Scientist: How does a binder cover a strip of greasy helical surface while also satisfying the polar and charged groups along its edges? That is the problem posed by this site on an orphan protein from Pseudoalteromonas.

The target sequence is: MPLITDQQPAEQIKKLLCELETLVNNNDADAAALQLEALNTCLKSWCESAEQPSSDELTATLAHINTILTQANSHKDDSFKALLKHKKSDKAISAYKST

The starting minibinder, 92 residues long, is: NLWWIKLPKIIFTLVYIAVNVYLNSPASKKLIKKVVKAMKDNLKFSTKDLADELEEILGEESIETIMKKLKKFKKKLEKEIKKVEKEIKYLQ

Here is the predicted structure of the unmutated complex.
Amino acid sequence: MPLITDQQPAEQIKKLLCELETLVNNNDADAAALQLEALNTCLKSWCESAEQPSSDELTATLAHINTILTQANSHKDDSFKALLKHKKSDKAISAYKST
Amino acid sequence: NLWWIKLPKIIFTLVYIAVNVYLNSPASKKLIKKVVKAMKDNLKFSTKDLADELEEILGEESIETIMKKLKKFKKKLEKEIKKVEKEIKYLQ
Repeated sequence: MPLITDQQPAEQIKKLLCELETLVNNNDADAAALQLEALNTCLKSWCESAEQPSSDELTATLAHINTILTQANSHKDDSFKALLKHKKSDKAISAYKST
Repeated sequence: NLWWIKLPKIIFTLVYIAVNVYLNSPASKKLIKKVVKAMKDNLKFSTKDLADELEEILGEESIETIMKKLKKFKKKLEKEIKKVEKEIKYLQ
């Protein structure tokens, strides 16, 4: 369970983000949710550590999170379109439309 | 096979993590407004109420007010995540 080991925290966070990106792109929502817990824990520990992330490291981390967020949002839109083609549901349509 | 609603949970949780990163280690007003704008753009398809709150934050000039509103936004986001979790359980 080495969230923070002998490696640089920025490299550990980058690895977790790359793994999350893969899970999101593979539409593996349950595994992605678990990875999000690990990522949140690691980021909190890094921000609370004596060697806090630099401005450049925060910028890179937040940019990568935003990239994954954009990818996840794209999959959500595609999933809604697939649902409309295969099974129409007033509940599903209502949830999506309320945005 | 409920991926269409589980993805909104992932989206909200990613936004939640981005807010936590800033709240725990604030860098600058300029950086946080760039992140807030990106979060708003990605949330506009999910919930208008959350996107409107981020738009309000984009108009703020005081770091203290931005931090206060981000903490409030975080609590609202937690509630939205719980609502999605309940809906997932209901549909299963």

Colleague: The binder lays its first helix along that strip, which includes target Leu36, Leu62 and Leu69, while its second helix meets target Asn66, Thr70 and Lys76. Every structure and binding verdict here is computed, with no experiment behind it.

Scientist: Then evaluate Ile17Ser in the binder: better, worse or equivalent?

Colleague: A far worse binder, by prediction. Ile17, on the first helix, rests against target Asn40, and the serine candidate cannot be placed reliably on the target. Serine is shorter and polar, so it probably gives up useful packing.

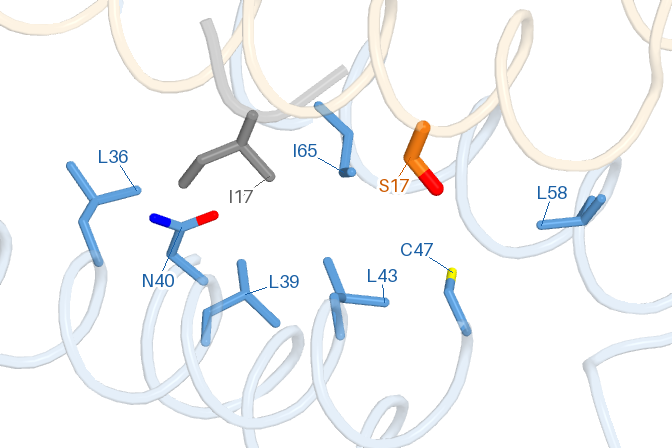
Ile17Ser laid onto the earlier pose, with the old side chain gray, the new one orange and target residues, including Leu36, Leu39 and Asn40, blue. These views use one predicted model apiece and draw its polar contacts as dashes; the discussion ignores those that don't recur across predictions.

Scientist: Does Ile10Trp/Asn24Leu make the binder less effective?

Colleague: Yes, it is expected to be much less effective. Binder Ile10 fits against target Ala29, Ala32 and Leu36, while Asn24, at the end of the same helix, meets target Cys47. No dependable complex emerges. Tryptophan may be too bulky, but the two replacements cannot be judged separately.

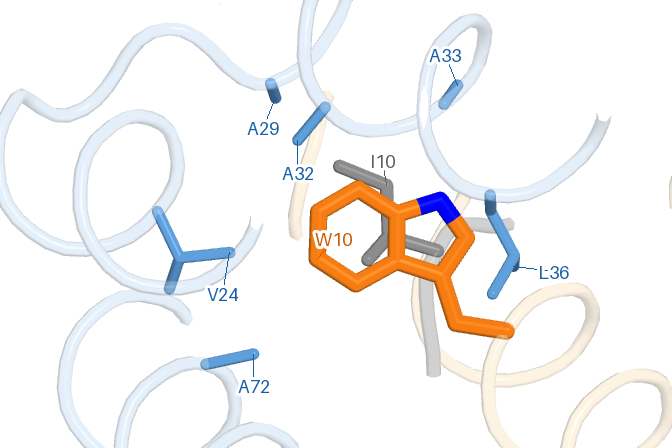
Ile10Trp beside target Ala29, Ala32, Ala33 and Leu36.

Scientist: Is Leu14Tyr/Phe45Gln an improvement or a regression over the working design?

Colleague: A predicted regression. Binder Leu14 sits among target Leu36, Ile65, Ile68 and Leu69, whereas Phe45, on the second helix, only grazes target Lys76. The candidate's placement is uncertain, though a large ring bearing a hydroxyl plausibly suits that aliphatic patch poorly.

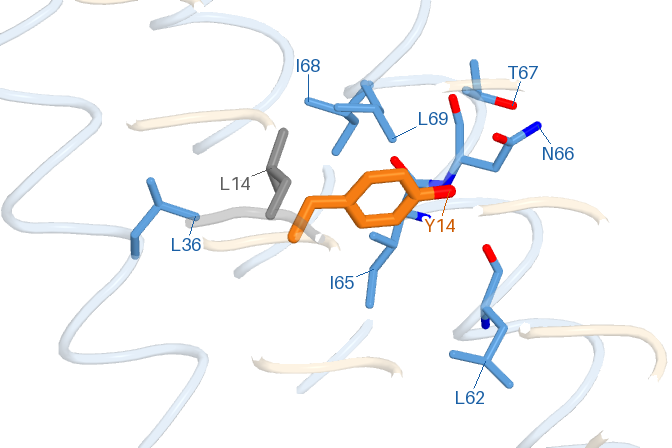
Leu14Tyr laid onto the earlier pose, among target Leu36, Ile65, Ile68 and Leu69.

Scientist: Is binding worse or better with Lys6Arg?

Colleague: Worse, as modelled. Binder Lys6 lies against target Ala29 and forms a salt bridge with target Asp30. Arginine keeps the positive charge, yet yields no trustworthy bound structure, so the contacts leave this result unexplained.

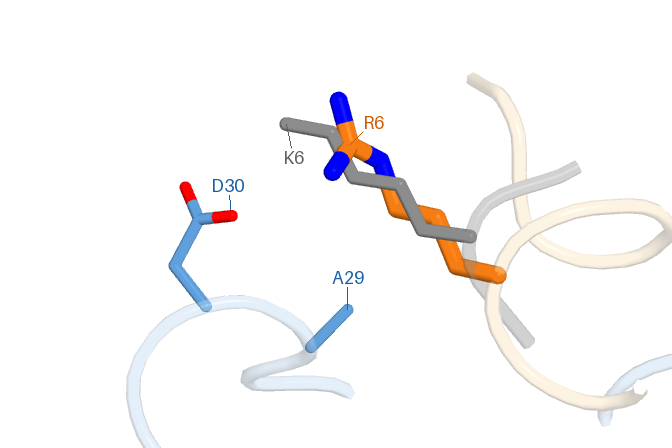
Lys6Arg laid onto the earlier pose, near target Ala29 and Asp30.

Scientist: Does Lys6Tyr/Pro8Glu weaken or strengthen the association?

Colleague: It weakens the predicted association. Tyrosine cannot keep the salt bridge to target Asp30, and glutamate replaces a proline that leans on target Lys76. Glutamate could in principle pair with that lysine, but there is no settled arrangement to show it.

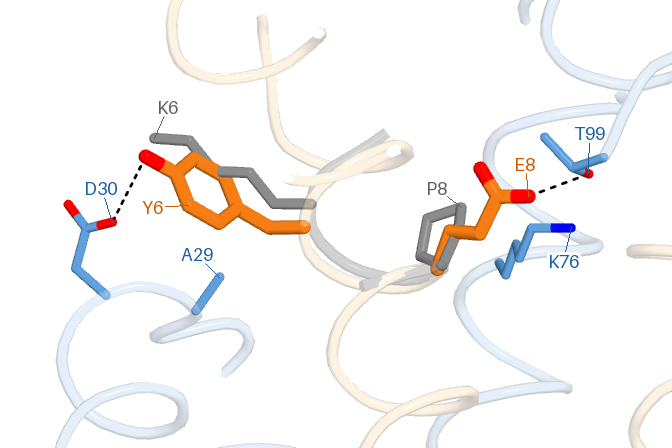
Lys6Tyr/Pro8Glu with target Ala29, Asp30 and Lys76.

Scientist: Does Leu14Phe/Val15Met/Asn24Arg favour binding or disfavour it?

Colleague: It disfavours binding in the prediction. Binder Leu14 and Val15 both touch target Leu69, and binder Asn24 touches target Cys47. All three side chains grow, and the binding geometry becomes unclear. Crowding is a reasonable guess, consistent with the earlier candidate carrying a ring at position 14.

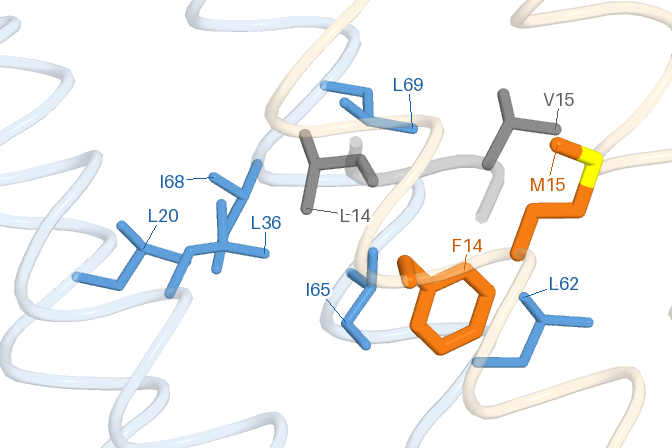
Leu14Phe/Val15Met near target Leu36, Ile65, Ile68 and Leu69.

Scientist: How would you rate Ser25Lys/Val35Phe: better, worse or equivalent?

Colleague: A worse binder, as computed. Ser25, in the binder's loop, just brushes target Leu58, and Val35, on its second helix, just brushes target Leu62. Larger residues there give no convincing complex, so a light contact may not mean spare room. The starting sequence remains the working design.

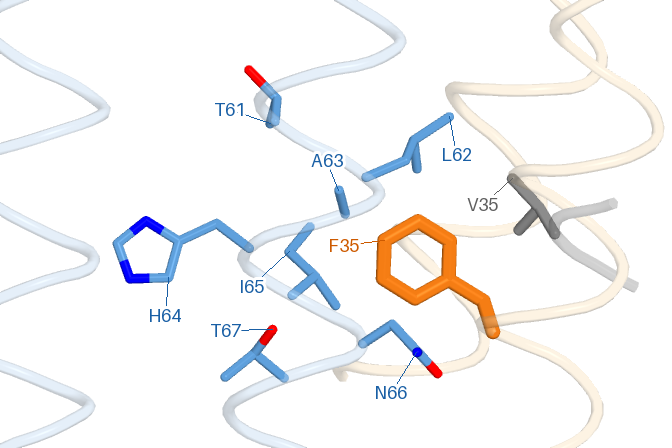
Val35Phe laid onto the earlier pose, near target Leu62, Ile65 and Asn66.

Scientist: Does Trp4Val render the binder less effective?

Colleague: No, it is predicted to be more effective. Trp4, early in the first helix, contacts target Leu83 and Ala92, while valine only skims target Ser79 and Leu83. Binder Leu7 and Ile11 lose some packing too, so contacts do not account for the gain. Val4 enters the working design.

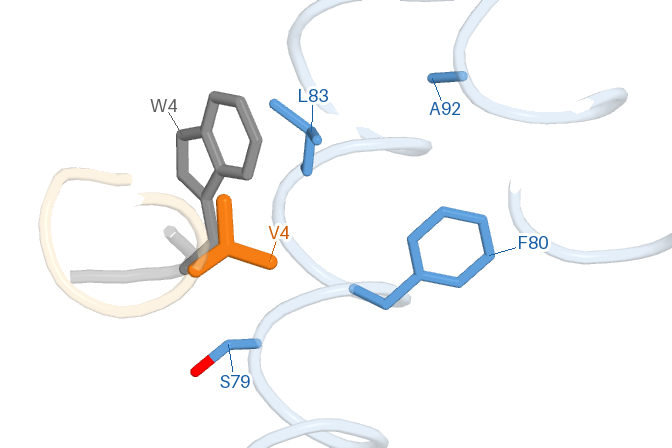
Trp4Val beside target Ser79, Phe80, Leu83 and Ala92.

Scientist: Against that design, is Asn24Ile/Ser25Phe an improvement or a regression?

Colleague: A large regression in predicted binding. Isoleucine keeps the contact with target Cys47. Phenylalanine keeps serine's contact with target Leu58 and also reaches target Cys47, Gln52 and Pro53. Binder Tyr22 gains target Leu62, but binder Leu31 and Val35 lose target Thr59 and Leu62, respectively. The added bulk may dislodge the second helix.

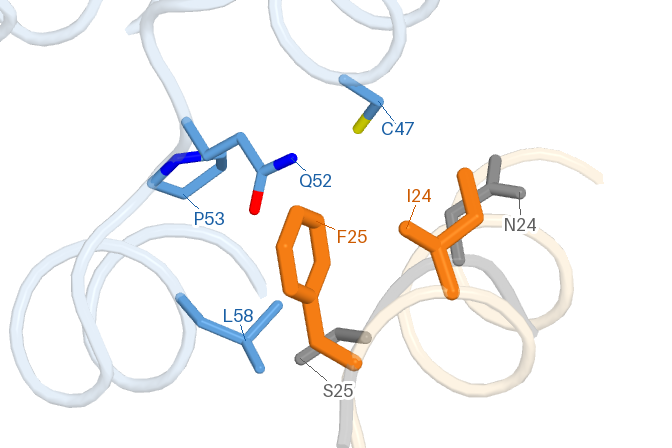
Asn24Ile/Ser25Phe with target Cys47, Gln52, Pro53 and Leu58.

Scientist: With Val21Tyr/Phe45Ser, is binding worse or better?

Colleague: Far worse, the prediction says. Binder Val21 nestles against target Leu43 and Leu62, and in the working design the backbone of binder Phe45 hydrogen-bonds to target Lys76. The candidate finds no reliable seat. Tyrosine may fit badly between the leucines, though its effect is not isolated.

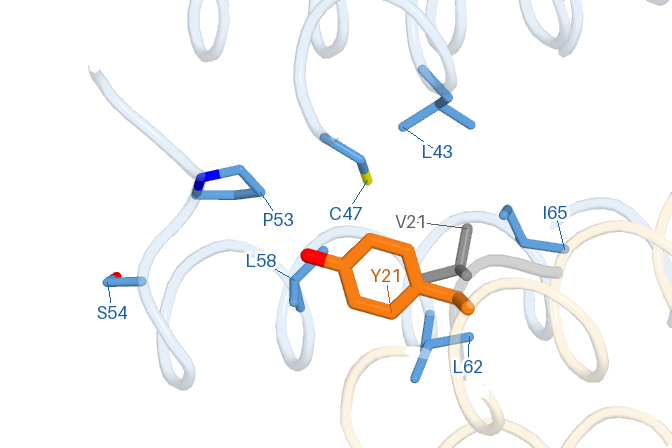
Val21Tyr laid onto the earlier pose, among target Leu43, Leu58 and Leu62.

Scientist: Does Leu7Val/Ala38Met weaken the association or strengthen it?

Colleague: It greatly weakens the modelled association. Binder Leu7 reaches target Ala72 and Lys76, and Ala38, on the second helix, sits against target Asn66. Valine may fall short, or methionine may crowd its neighbour; without a credible complex, either is possible.

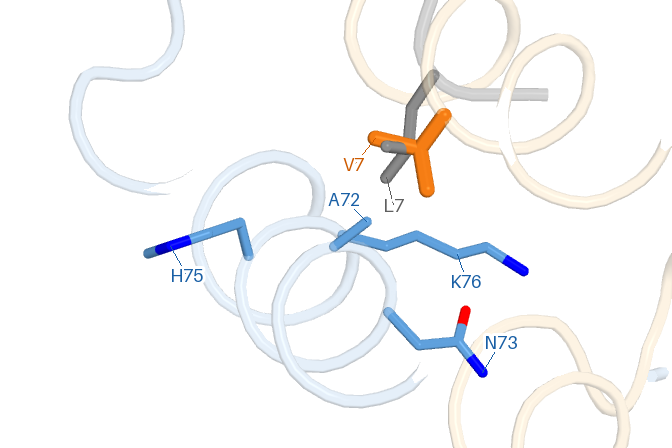
Leu7Val laid onto the earlier pose, near target Ala72, His75 and Lys76.

Scientist: Is binding favoured or disfavoured by Ile10Trp/Ile11Ser?

Colleague: Strongly disfavoured, as computed. Tryptophan again replaces the isoleucine facing target Ala29, Ala32 and Leu36, while serine removes a nonpolar side chain from target Leu69 and Asn73. No clear binding mode remains. Both Trp10 candidates fare badly, which suggests limited space, although each carries another replacement.

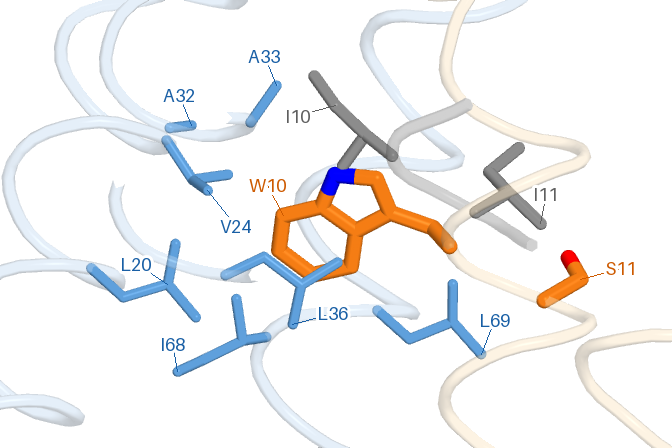
Ile10Trp/Ile11Ser near target Ala32, Leu36, Ile68 and Leu69.

Scientist: Evaluate Tyr22Ile/Phe45Ser/Ser46Asp: better binder, worse binder or equivalent?

Colleague: A far better binder in the prediction. Binder Ser46 hardly reaches target Lys76, but aspartate forms a salt bridge with it. Binder Ser45 lightly meets target Asn73 and Lys76, without the former backbone hydrogen bond, and binder Ile22 grazes target Leu62 where tyrosine has no lasting contact. Binder Leu7, Ile11 and Leu31 gain packing, while binder Asn42 loses a backbone hydrogen bond to target Asn73.

The charge pair is an attractive explanation, but no single replacement can take the credit. All three join the working design. Since Phe45Ser is tolerated here, Val21Tyr looks the likelier culprit in their earlier pairing.

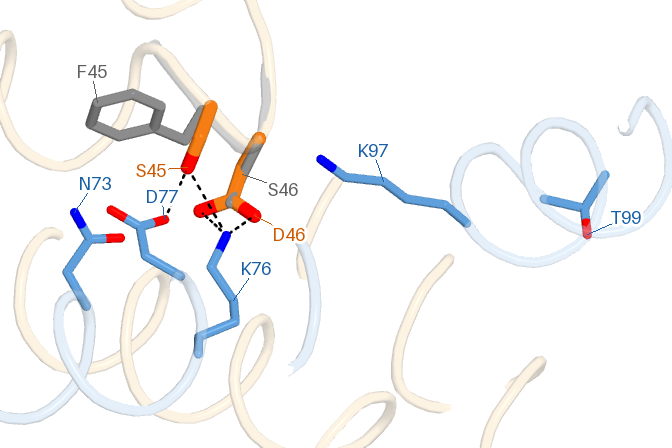
Phe45Ser/Ser46Asp beside target Asn73, Lys76 and Asp77.

Scientist: Does Trp3Met/Val21Leu leave the binder less effective?

Colleague: No, more effective, by prediction. Binder Leu21 keeps valine's contacts with target Leu43 and Leu62 and adds target Leu58 and Thr61. Binder Met3 still lies against target Asn27 and Ala29, but gives up tryptophan's hydrogen bond to that asparagine and its contacts with target Val24 and His75. Leucine may fill the hydrophobic patch more fully, though methionine could also contribute. Both are carried forward.

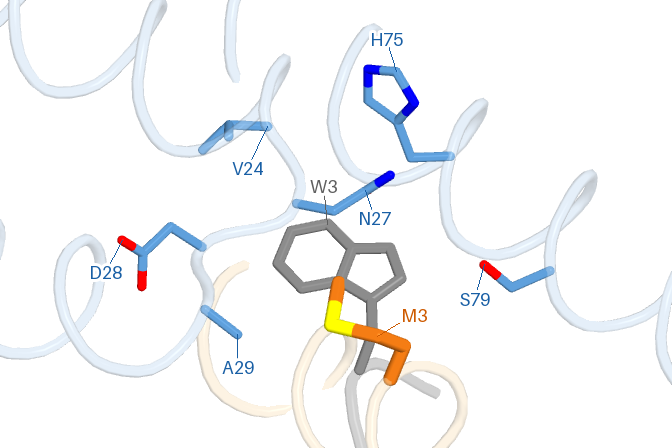
Trp3Met near target Val24, Asn27, Ala29 and His75.

Scientist: Does Ile11Asp weaken or strengthen the association?

Colleague: It is expected to weaken it severely. Binder Ile11 now spans target Leu69, Ala72, Asn73 and Lys76. Aspartate keeps the leucine contact and makes a salt bridge with the lysine, but loses the remaining packing. Stripping water from a carboxylate is costly, and the new charge pair apparently cannot repay that along with the lost nonpolar contact.

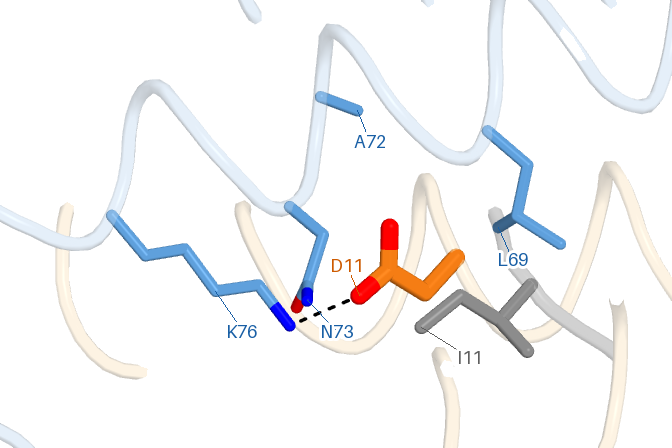
Ile11Asp among target Leu69, Ala72, Asn73 and Lys76.

Scientist: Does Asn42Tyr favour binding or disfavour it?

Colleague: It heavily disfavours predicted binding. Asn42, on the second helix, touches target Leu69. Tyrosine retains that, hydrogen-bonds to target Asn66 and Thr70, and reaches target Asn73. Meanwhile, binder Ile22 and Ala38 lose target Leu62 and Asn66, respectively. The ring may prop the surfaces apart even as it makes contacts of its own.

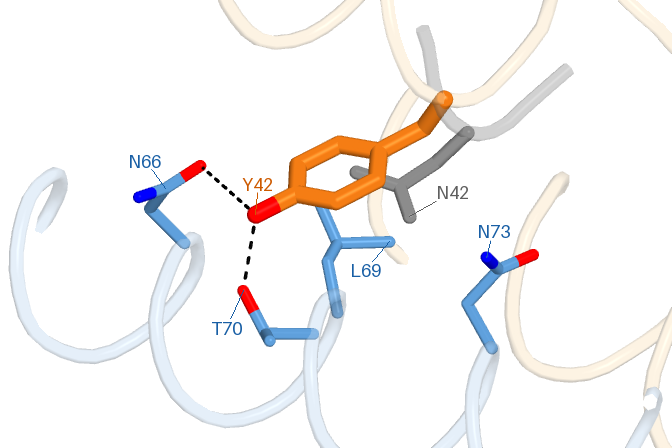
Asn42Tyr with target Asn66, Leu69, Thr70 and Asn73.

Scientist: And Lys6His: better, worse or equivalent?

Colleague: A worse binder, as modelled. Histidine stays against target Ala29 but loses the salt bridge to target Asp30, as one might expect of a shorter, mostly neutral side chain. Since arginine also falls behind, lysine's shape and flexibility may matter alongside its charge.

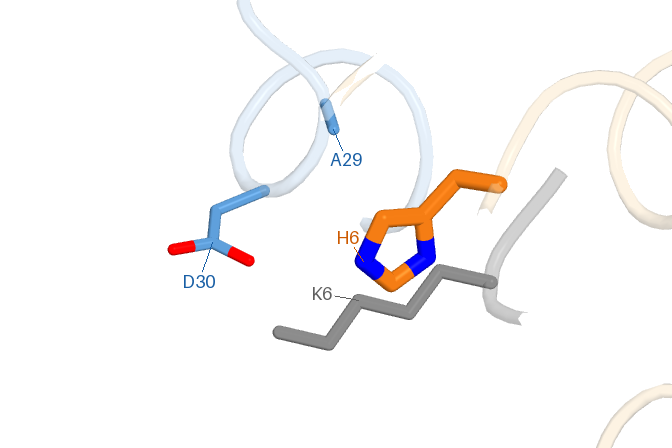
Lys6His beside target Ala29 and Asp30.

Scientist: Which candidate ranks highest overall?

Colleague: The one carrying Trp3Met/Trp4Val/Val21Leu/Tyr22Ile/Phe45Ser/Ser46Asp. It is predicted to bind far better than the start, and its interface is modelled with confidence.

Its sequence is: NLMVIKLPKIIFTLVYIAVNLILNSPASKKLIKKVVKAMKDNLKSDTKDLADELEEILGEESIETIMKKLKKFKKKLEKEIKKVEKEIKYLQ

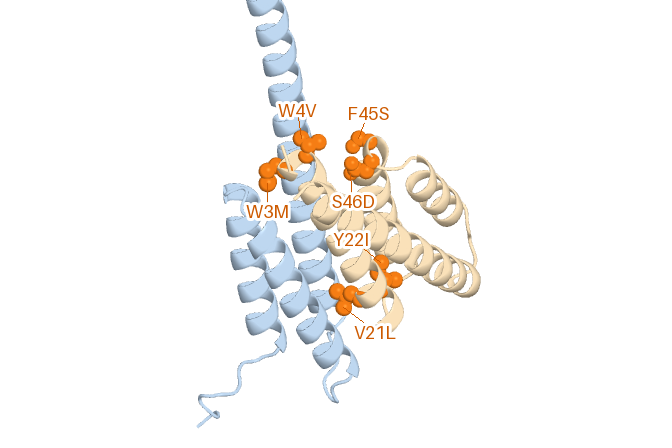
The whole final complex, with the target pale blue, the binder pale orange and side chains that differ from the start as orange spheres.

Scientist: So what does this target want from a binder?

Colleague: The predictions favour medium-sized aliphatic side chains along the binder's first helix. Its Leu7, Ile10, Ile11, Leu14, Ile17 and Leu21 carry the interface, centred on target Leu36, Leu43, Leu62 and Leu69, with support from Leu31, Val35, Ala38 and Asn42 on the second helix. At the edges, they favour complementary charges: binder Lys6 for target Asp30, and binder Asp46 for target Lys76, which also hydrogen-bonds to binder Ser45. Valine is preferred to tryptophan at binder position 4.

They argue against small polar or charged residues at binder positions 11 and 17, and against tyrosine at 42. Aromatic rings at 10, 14, 21, 25 and 35 also look risky, though that evidence comes from combined replacements. A new salt bridge or hydrogen bond seems worth having only when the surrounding hydrophobic packing stays intact.